The target was a DUF5655 domain-containing protein from Bacteroidota, possibly a single domain of it, with this sequence: MRTYHPRLSEAKTWDYIEKRYIANWQDVHERLVELIRHIKSSDYKDRLYGSTSMDKLVISIYNPIDYDKEVLHITFDTWTRKWNFKYFAMPFQKPQFVRTYDEEQGIEKFDNFIKMLKWQKITSL

The starting binder was a nanobody of 113 residues: QVQLQESGGGLVQPGGSLRLSCAASGTGASFYSAGWYRQAPGKERELVASIGRRGRTLYAESVEGRFTISRDNVKNTLYLQMNSLKPEDTAMYYCRDFRQPSWGQGTQVTVSS

Computed backbone of the complex, before any changes:
Amino acid sequence: MRTYHPRLSEAKTWDYIEKRYIANWQDVHERLVELIRHIKSSDYKDRLYGSTSMDKLVISIYNPIDYDKEVLHITFDTWTRKWNFKYFAMPFQKPQFVRTYDEEQGIEKFDNFIKMLKWQKITSL
Amino acid sequence: QVQLQESGGGLVQPGGSLRLSCAASGTGASFYSAGWYRQAPGKERELVASIGRRGRTLYAESVEGRFTISRDNVKNTLYLQMNSLKPEDTAMYYCRDFRQPSWGQGTQVTVSS
Repeated sequence: MRTYHPRLSEAKTWDYIEKRYIANWQDVHERLVELIRHIKSSDYKDRLYGSTSMDKLVISIYNPIDYDKEVLHITFDTWTRKWNFKYFAMPFQKPQFVRTYDEEQGIEKFDNFIKMLKWQKITSL
Repeated sequence: QVQLQESGGGLVQPGGSLRLSCAASGTGASFYSAGWYRQAPGKERELVASIGRRGRTLYAESVEGRFTISRDNVKNTLYLQMNSLKPEDTAMYYCRDFRQPSWGQGTQVTVSS
């Protein structure tokens, strides 16, 4: 007997995501590669789960990624050199938060955005 | 300033084919690293096909096996061959070089039974 469940997607490793961006996006998405390396080198790697859709970075706190739950979409516009962060409290609805940031602000604003969502690793201090 | 002009859209039945063209002109015009986007009413503009500087292609899952991106660097023209079209492919289609600030006016593709 077959049982149908909501669609779940296995997260990719952050190494896989980095290599995929380098292989497919070369010189145009160096800022997304930088963000992925930031995630890999921090406590985020143990709490955040990722996948991609073309040049869109999809970030979740659930593994496997659950299309019925909250999600963060990150893109970088290679023409305007601006970041776009969209947080969806319910996927496939209008985003609850949309933010655009200057190129050089990516890491700082990512950290602030994760803190705003309370997605960071909680420390007792 | 690079100018872009998309063409080749139209009305087609499900299972049909269209070939989109995008001509680039102006200073610095080229399709060295470029892609095709589409936008349906009420939805975000999405990248559906890309071609890199060495010719590597990548496709969104929804169009893989049906769409083929290509370019002609002599004519500074980008192409999208769309086969086995479905109603969900209905959208305004735009081309872009990833390093240039320009969007064209787009070309409408309507797939209707």

The site took in the target's helical residues Arg20, Ala23, Asn24 and Trp25, its loop residues Asp27, Val28, Met54, Asp55, Thr78 and Trp79, and Asp77 and Lys86 on strands. The nanobody's CDR2 loop lay around the target's Trp25, CDR3 reached across to Trp79, and framework residues met Trp25, Met54, Trp79 and Lys86. Numbering runs sequentially along each chain, without an antibody scheme.

All the structures and binding effects here came from a prediction model, and none from an experiment. Each round mutated the best design so far, which I'll call the template.

Round one changed the binder's serine 50 to tyrosine, in CDR2, where the serine had rested against the target's Trp25. The mutant was predicted to bind better and became the template. Tyr50 leaned on the same tryptophan, and its aromatic ring probably offered a broader surface than serine could.

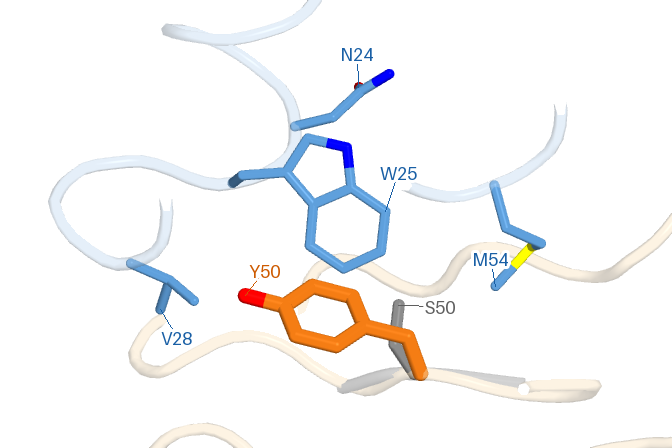
Serine 50 to tyrosine, with the old side chain in gray, the new one in orange, and the target's Asn24, Trp25, Val28 and Met54 in blue. Each close-up shows one of several predicted models, with close polar atoms joined by dashes; the text goes by what most predictions agree on, which may be fewer bonds.

Round two changed serine 33 to threonine in CDR1, arginine 56 to leucine in CDR2, and arginine 99 to histidine in CDR3. The first two had grazed the target's Val28 and Ala23, respectively, while Arg99 had formed a salt bridge with its Asp27. The calculation disfavored the set. Thr33 settled against Val28 and Leu56 against Asn24, but His99 only brushed Asp27 and Val28. Losing the charge pair may have outweighed the new packing, though the effects could not be separated.

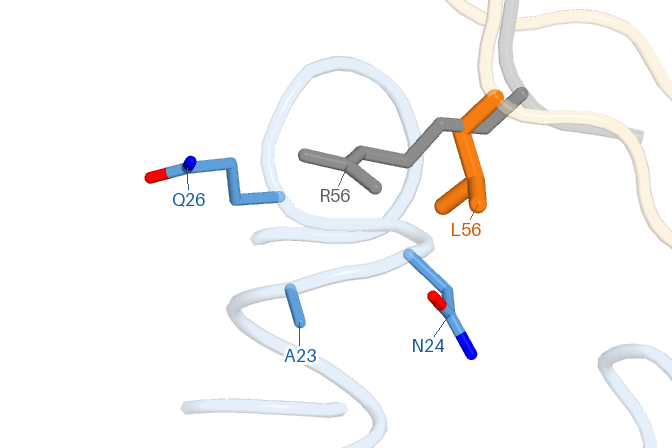
Arginine 56 to leucine, beside the target's Ala23, Asn24 and Gln26.

Round three changed the binder's tyrosine 50 to leucine, replacing the ring that lay on the target's Trp25. This was predicted to weaken binding greatly. The model could no longer place the nanobody reliably, which suggested that a hydrophobic side chain alone was not enough here.

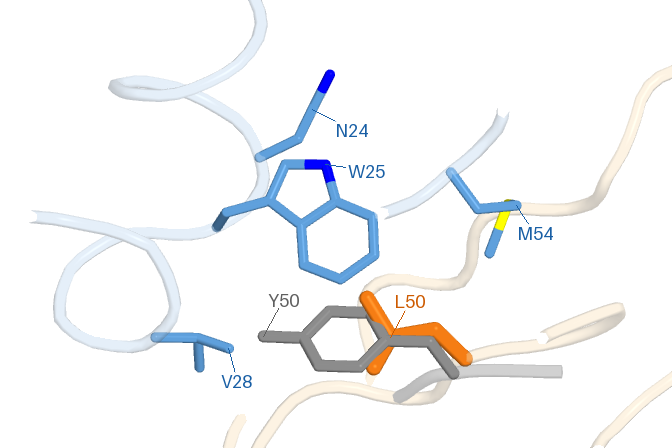
Tyrosine 50 to leucine, with the target's Asn24, Trp25, Val28 and Met54.

Round four combined serine 30 to isoleucine in CDR1 with tyrosine 50 to serine and leucine 58 to tyrosine in CDR2. Ser30 had made no lasting contact, Tyr50 had met the target's Trp25, and Leu58 had nestled among its Asn24, Trp25 and Met54. The design was predicted to bind far worse. No trustworthy arrangement emerged, so there were no new contacts to read. Removing the ring at 50 probably contributed, but no mutation could be singled out.

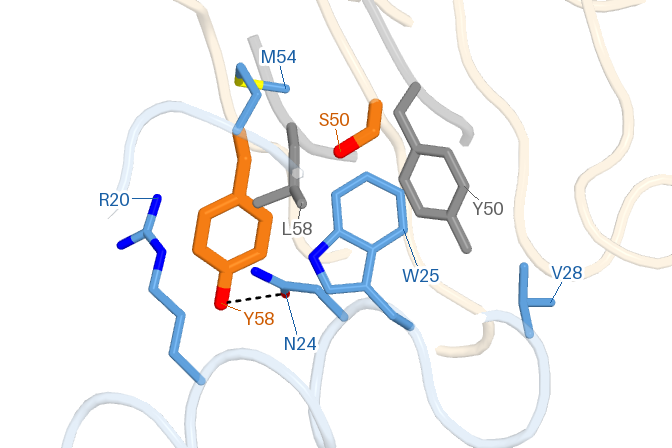
Leucine 58 to tyrosine and tyrosine 50 to serine, near the target's Asn24, Trp25 and Met54.

Round five changed the binder's leucine 58 to valine, shortening the side chain that faced the target's Asn24, Trp25 and Met54. The calculation favored it, and it was carried forward. Val58 kept the same partners, and the binder's Arg53 gained a backbone hydrogen bond with the target's Asp27. A more compact residue may have let CDR2 seat itself better.

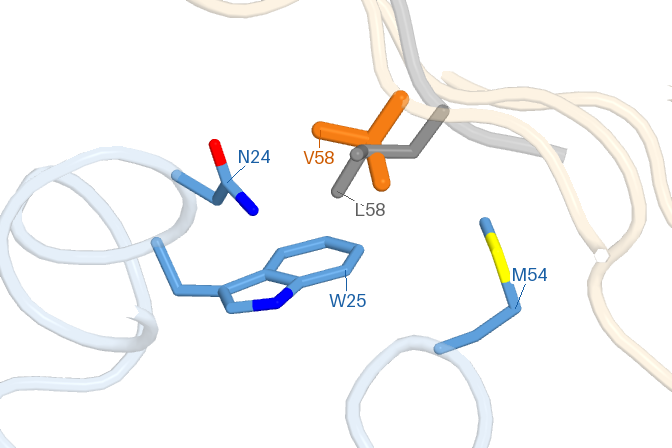
Leucine 58 to valine, among the target's Asn24, Trp25 and Met54.

Round six changed arginine 96 to serine and proline 101 to isoleucine, both in CDR3. The arginine had made a salt bridge with the target's Asp77, and the proline had lain against its Trp79. The pair was strongly disfavored by the calculation. Ile101 still met Trp79, but Ser96 had no stable partner, and the binder's Arg53 lost its backbone hydrogen bond with Asp27. The missing salt bridge was a plausible cause, although either mutation could have contributed.

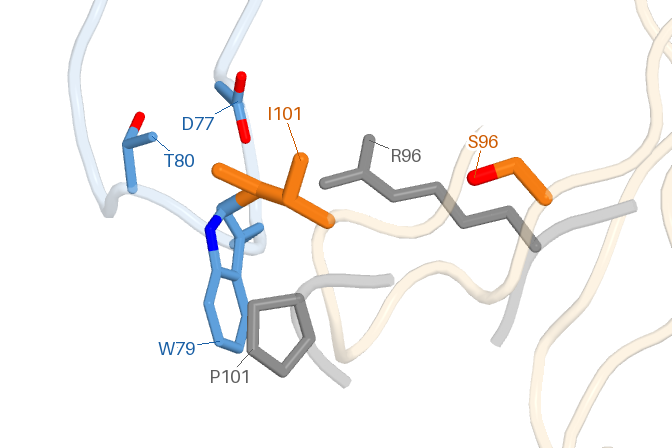
Proline 101 to isoleucine and arginine 96 to serine, with the target's Asp77, Trp79 and Thr80.

Round seven changed the binder's tyrosine 50 to valine, at a stage when the ring touched both Trp25 and Val28 of the target. The mutant was predicted to bind much worse, and its placement became uncertain. A short, branched side chain presumably could not cover the same surface.

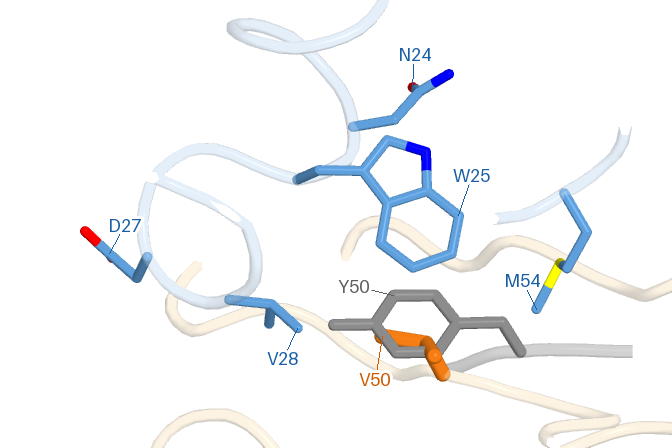
Tyrosine 50 to valine, facing the target's Trp25, Asp27 and Val28.

Round eight changed tyrosine 50 to arginine, putting a long, positive side chain where the ring had met the target's Trp25 and Val28. This was predicted to weaken binding sharply. Yet Arg50 lay against Trp25, hydrogen-bonded to the target's Asn24 backbone and formed a salt bridge with its Asp27. The binder's Tyr32 and Phe98 also gained contact with Val28 and Trp25, respectively. These contacts did not explain the result; perhaps confining a flexible, charged group cost more than they returned.

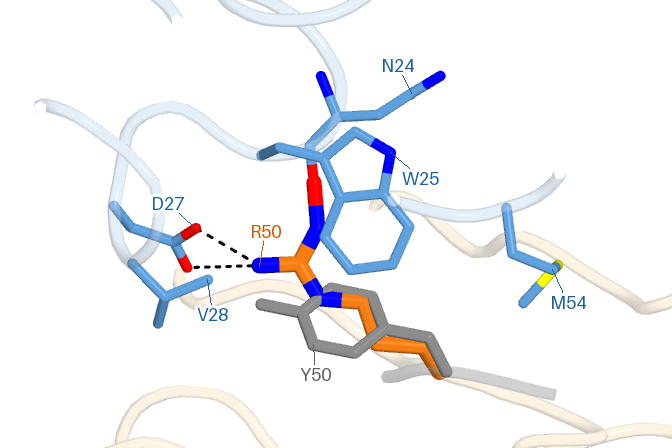
Tyrosine 50 to arginine, with the target's Asn24, Trp25, Asp27 and Val28.

Round nine changed arginine 53 to serine and tyrosine 59 to phenylalanine in CDR2, and arginine 99 to lysine in CDR3. Both arginines had made backbone-mediated hydrogen bonds with the target's Asp27, while Tyr59 had skimmed its Met54. The combination was predicted to strengthen binding, and all three entered the template. Both bonds survived, Ser53 added another to Asp27, Lys99 reached the target's Val28, and Phe59 stayed peripheral. The binder's Asp97 and Phe98 also gained backbone hydrogen bonds with the target's Trp79. A better-seated CDR3 may have mattered, but the credit belonged to the set.

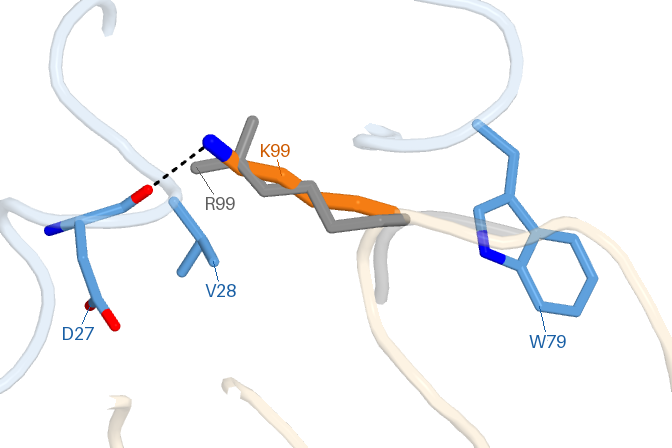
Arginine 99 to lysine, near the target's Asp27, Val28 and Trp79.

Round ten changed serine 102 to threonine, at a CDR3 position in glancing contact with the target's Trp79. The design was predicted to bind worse. Thr102 made no consistent contact, the binder's Arg96 lost a hydrogen bond to the target's Thr78, and the backbone bonds from Asp97 and Phe98 to Trp79 disappeared. The added methyl group may have shifted the loop.

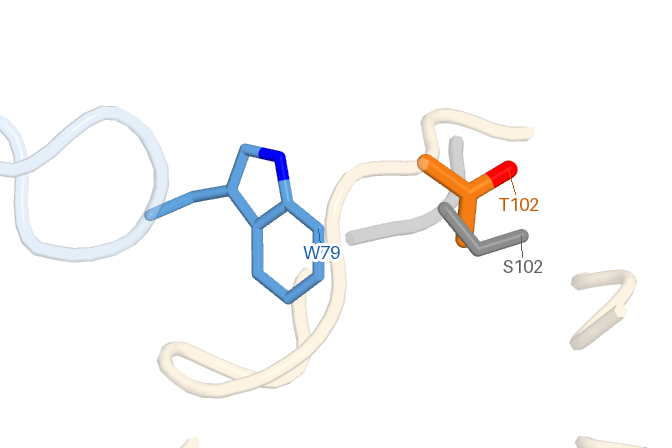
Serine 102 to threonine, with the target's Trp79.

Round eleven changed the binder's proline 101 to isoleucine, this time alone, removing the ring that sat against the target's Trp79. The calculation disfavored it. Ile101 hardly reached the tryptophan, and although the binder's Phe98 gained packing against the target's Thr78, the CDR3 backbone bonds to Trp79 were lost again. Proline restricts the backbone, and probably helped hold the loop in shape.

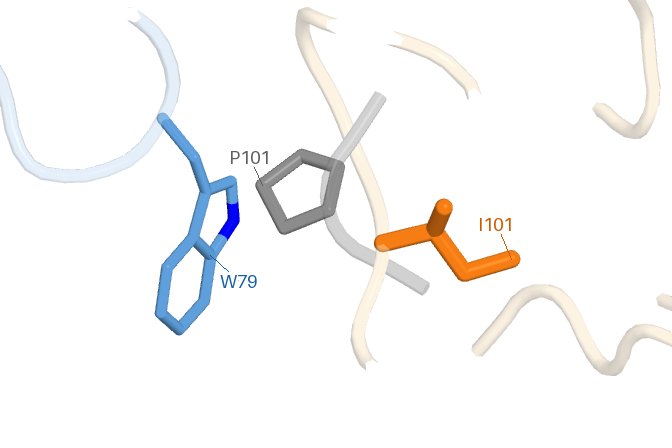
Proline 101 to isoleucine, beside the target's Trp79.

Round twelve changed tyrosine 32 to valine in CDR1, where the tyrosine had no regular partner on the target. This was predicted to weaken binding. Val32 found no partner either, while the binder's Arg96 lost its hydrogen bond to the target's Thr78. The effect was presumably indirect.

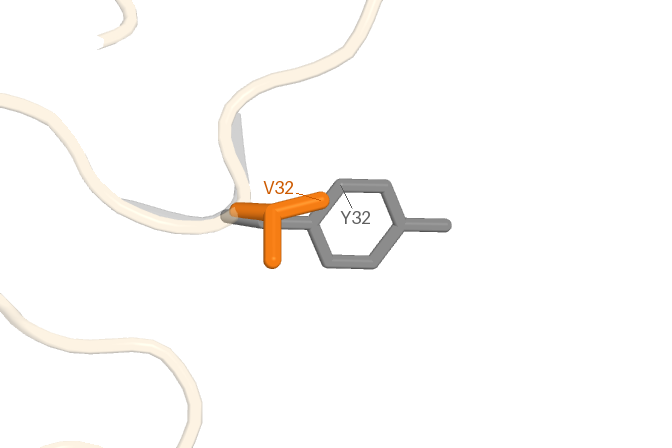
Tyrosine 32 to valine, with no target residue near enough to be drawn.

Round thirteen paired tyrosine 32 to valine with glycine 52 to asparagine in CDR2. The tyrosine had lacked a steady contact, and the glycine had just grazed the target's Asp27. This design was predicted to bind better, and both mutations were kept. Asn52 hydrogen-bonded to the backbone of the target's Ala23 and Asn24, and Val32 lightly touched Asp27. The binder's Arg56 settled onto Ala23, while its Ser53 traded a hydrogen bond to Asp27 for packing. Since Val32 alone had been disfavored on the same template, the gain pointed to Asn52, whose amide could bond where glycine had no side chain to offer.

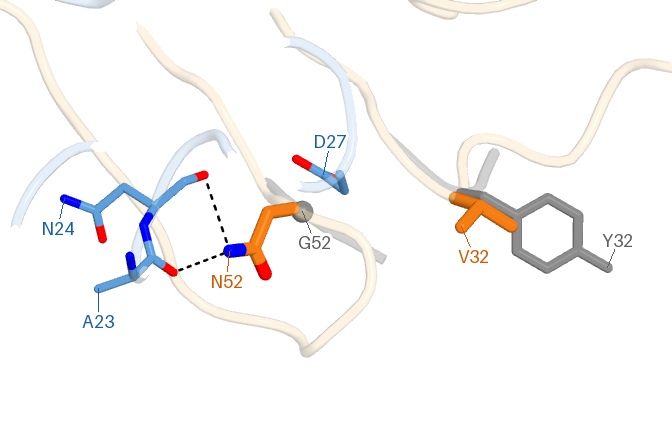
Glycine 52 to asparagine and tyrosine 32 to valine, with the target's Ala23, Asn24 and Asp27.

Round fourteen changed serine 33 to methionine in CDR1 and glutamine 100 to methionine in CDR3. The serine had hydrogen-bonded to the target's Asp27, and the glutamine had brushed its Trp79. The pair was disfavored by the calculation. Met33 lay against the target's Asp27 and Val28, and Met100 had no lasting contact. The binder's Ser53 regained its bond to Asp27, but its Lys99 came off Val28. Replacing a hydroxyl beside a carboxylate with a nonpolar group may have been part of the cost.

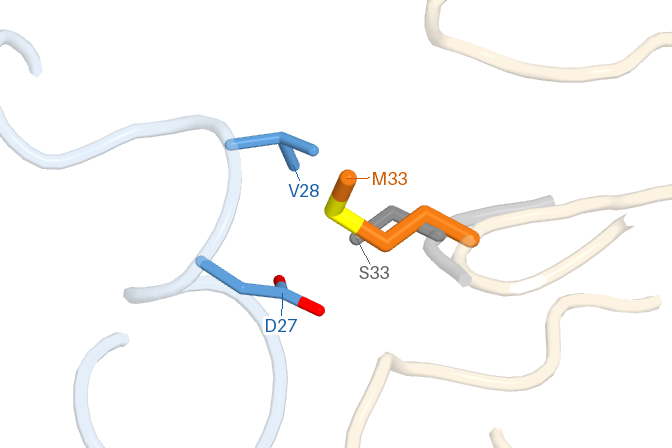
Serine 33 to methionine, next to the target's Asp27 and Val28.

Round fifteen changed the binder's valine 58 to leucine and proline 101 to phenylalanine. The valine had touched the target's Asn24, Trp25 and Met54, and the proline its Trp79. Together the mutations were predicted to weaken binding greatly. Both new residues kept those partners, and the binder's Phe98 gained contact with Trp25. However, Phe98 lost its backbone bond to Trp79, and Arg96 its bond to the target's Thr78. Earlier rounds suggested that both the larger residue at 58 and the missing proline played a part.

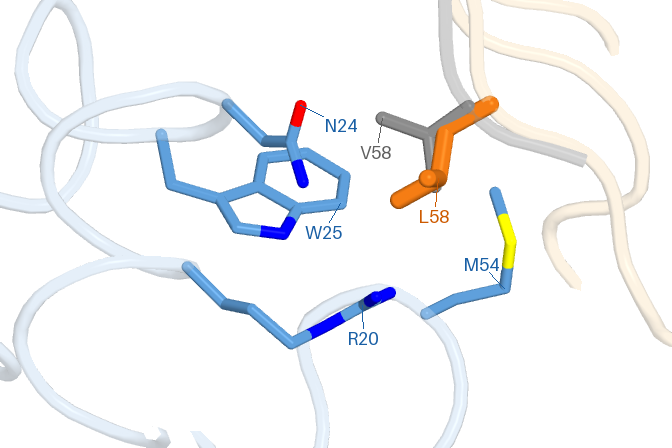
Valine 58 to leucine, with the target's Arg20, Asn24, Trp25 and Met54.

Round sixteen changed tyrosine 50 to valine on the current template, where the tyrosine both rested on the target's Trp25 and hydrogen-bonded to its Asp27. The calculation strongly disfavored it. Val50 still touched Trp25 but could not make that bond. The binder's Ser53 picked up a bond to Asp27, while CDR3 lost bonds to the target's Thr78 and Trp79. The tyrosine apparently helped position the nanobody across the whole site.

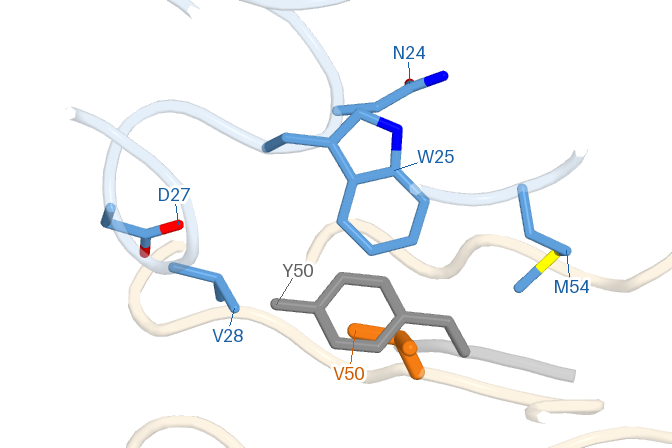
Tyrosine 50 to valine, alongside the target's Trp25, Asp27 and Val28.

Round seventeen changed the binder's valine 58 to tyrosine, in the patch formed by the target's Asn24, Trp25 and Met54. The mutant was predicted to bind far worse. Tyr58 hydrogen-bonded to Asn24 and lay against it and Met54, but no longer against Trp25. The binder's Asn52 lost its bond to the Asn24 backbone, and its Ser53 lost packing and a backbone bond with the target's Asp27. The bulky ring probably displaced CDR2.

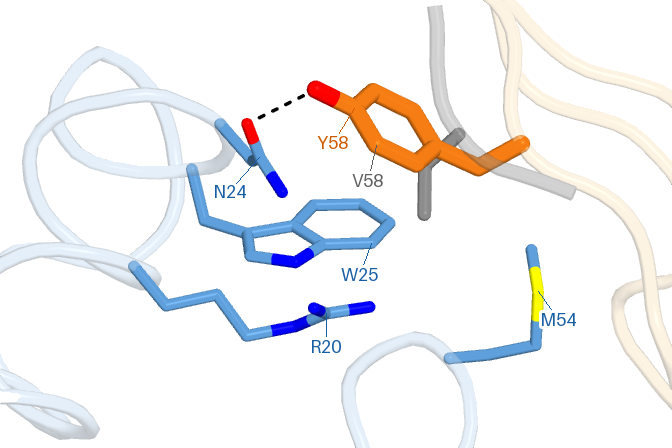
Valine 58 to tyrosine, among the target's Arg20, Asn24, Trp25 and Met54.

The best design was therefore the one from round thirteen. It differed from the start by Val32, Tyr50, Asn52, Ser53, Val58, Phe59 and Lys99, and was predicted to bind far better, with a confidently modelled interface.

Its sequence was: QVQLQESGGGLVQPGGSLRLSCAASGTGASFVSAGWYRQAPGKERELVAYINSRGRTVFAESVEGRFTISRDNVKNTLYLQMNSLKPEDTAMYYCRDFKQPSWGQGTQVTVSS

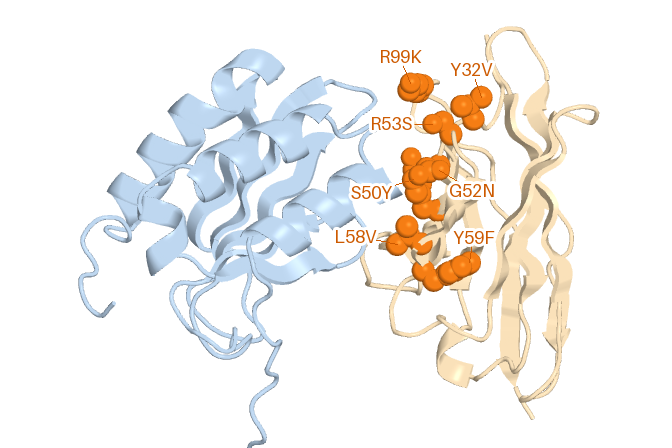
The whole final complex, with the target in pale blue, the binder in pale orange, and side chains that differ from the start as orange spheres.

So what did this target want from a binder? Around its Trp25, the predictions favored tyrosine at binder position 50, with a ring for the tryptophan and a hydroxyl for the target's Asp27, and a compact hydrophobic valine at 58. They favored small polar residues nearby: asparagine at 52 for the target's helix backbone and, less certainly because neither was tested alone, serines at 33 and 53 for Asp27.

Around the target's Trp79, the favored design kept the binder's Arg96 paired with the target's Asp77, Pro101 against the tryptophan, and the CDR3 backbone hydrogen-bonded to the target's Thr78 and Trp79. Framework residues, never varied, completed the interface, with Leu47 and Ala60 on the target's Met54, Trp103 on its Trp79, and Glu44 paired with its Lys86.

The predictions argued against serine, leucine, valine or arginine at 50, added bulk at 58, and mutations at 101 or 102 that disturbed the CDR3 hydrogen bonds. Above all, they favored keeping CDR2 and CDR3 seated together, since a new contact in one place often failed to make up for bonds lost in another.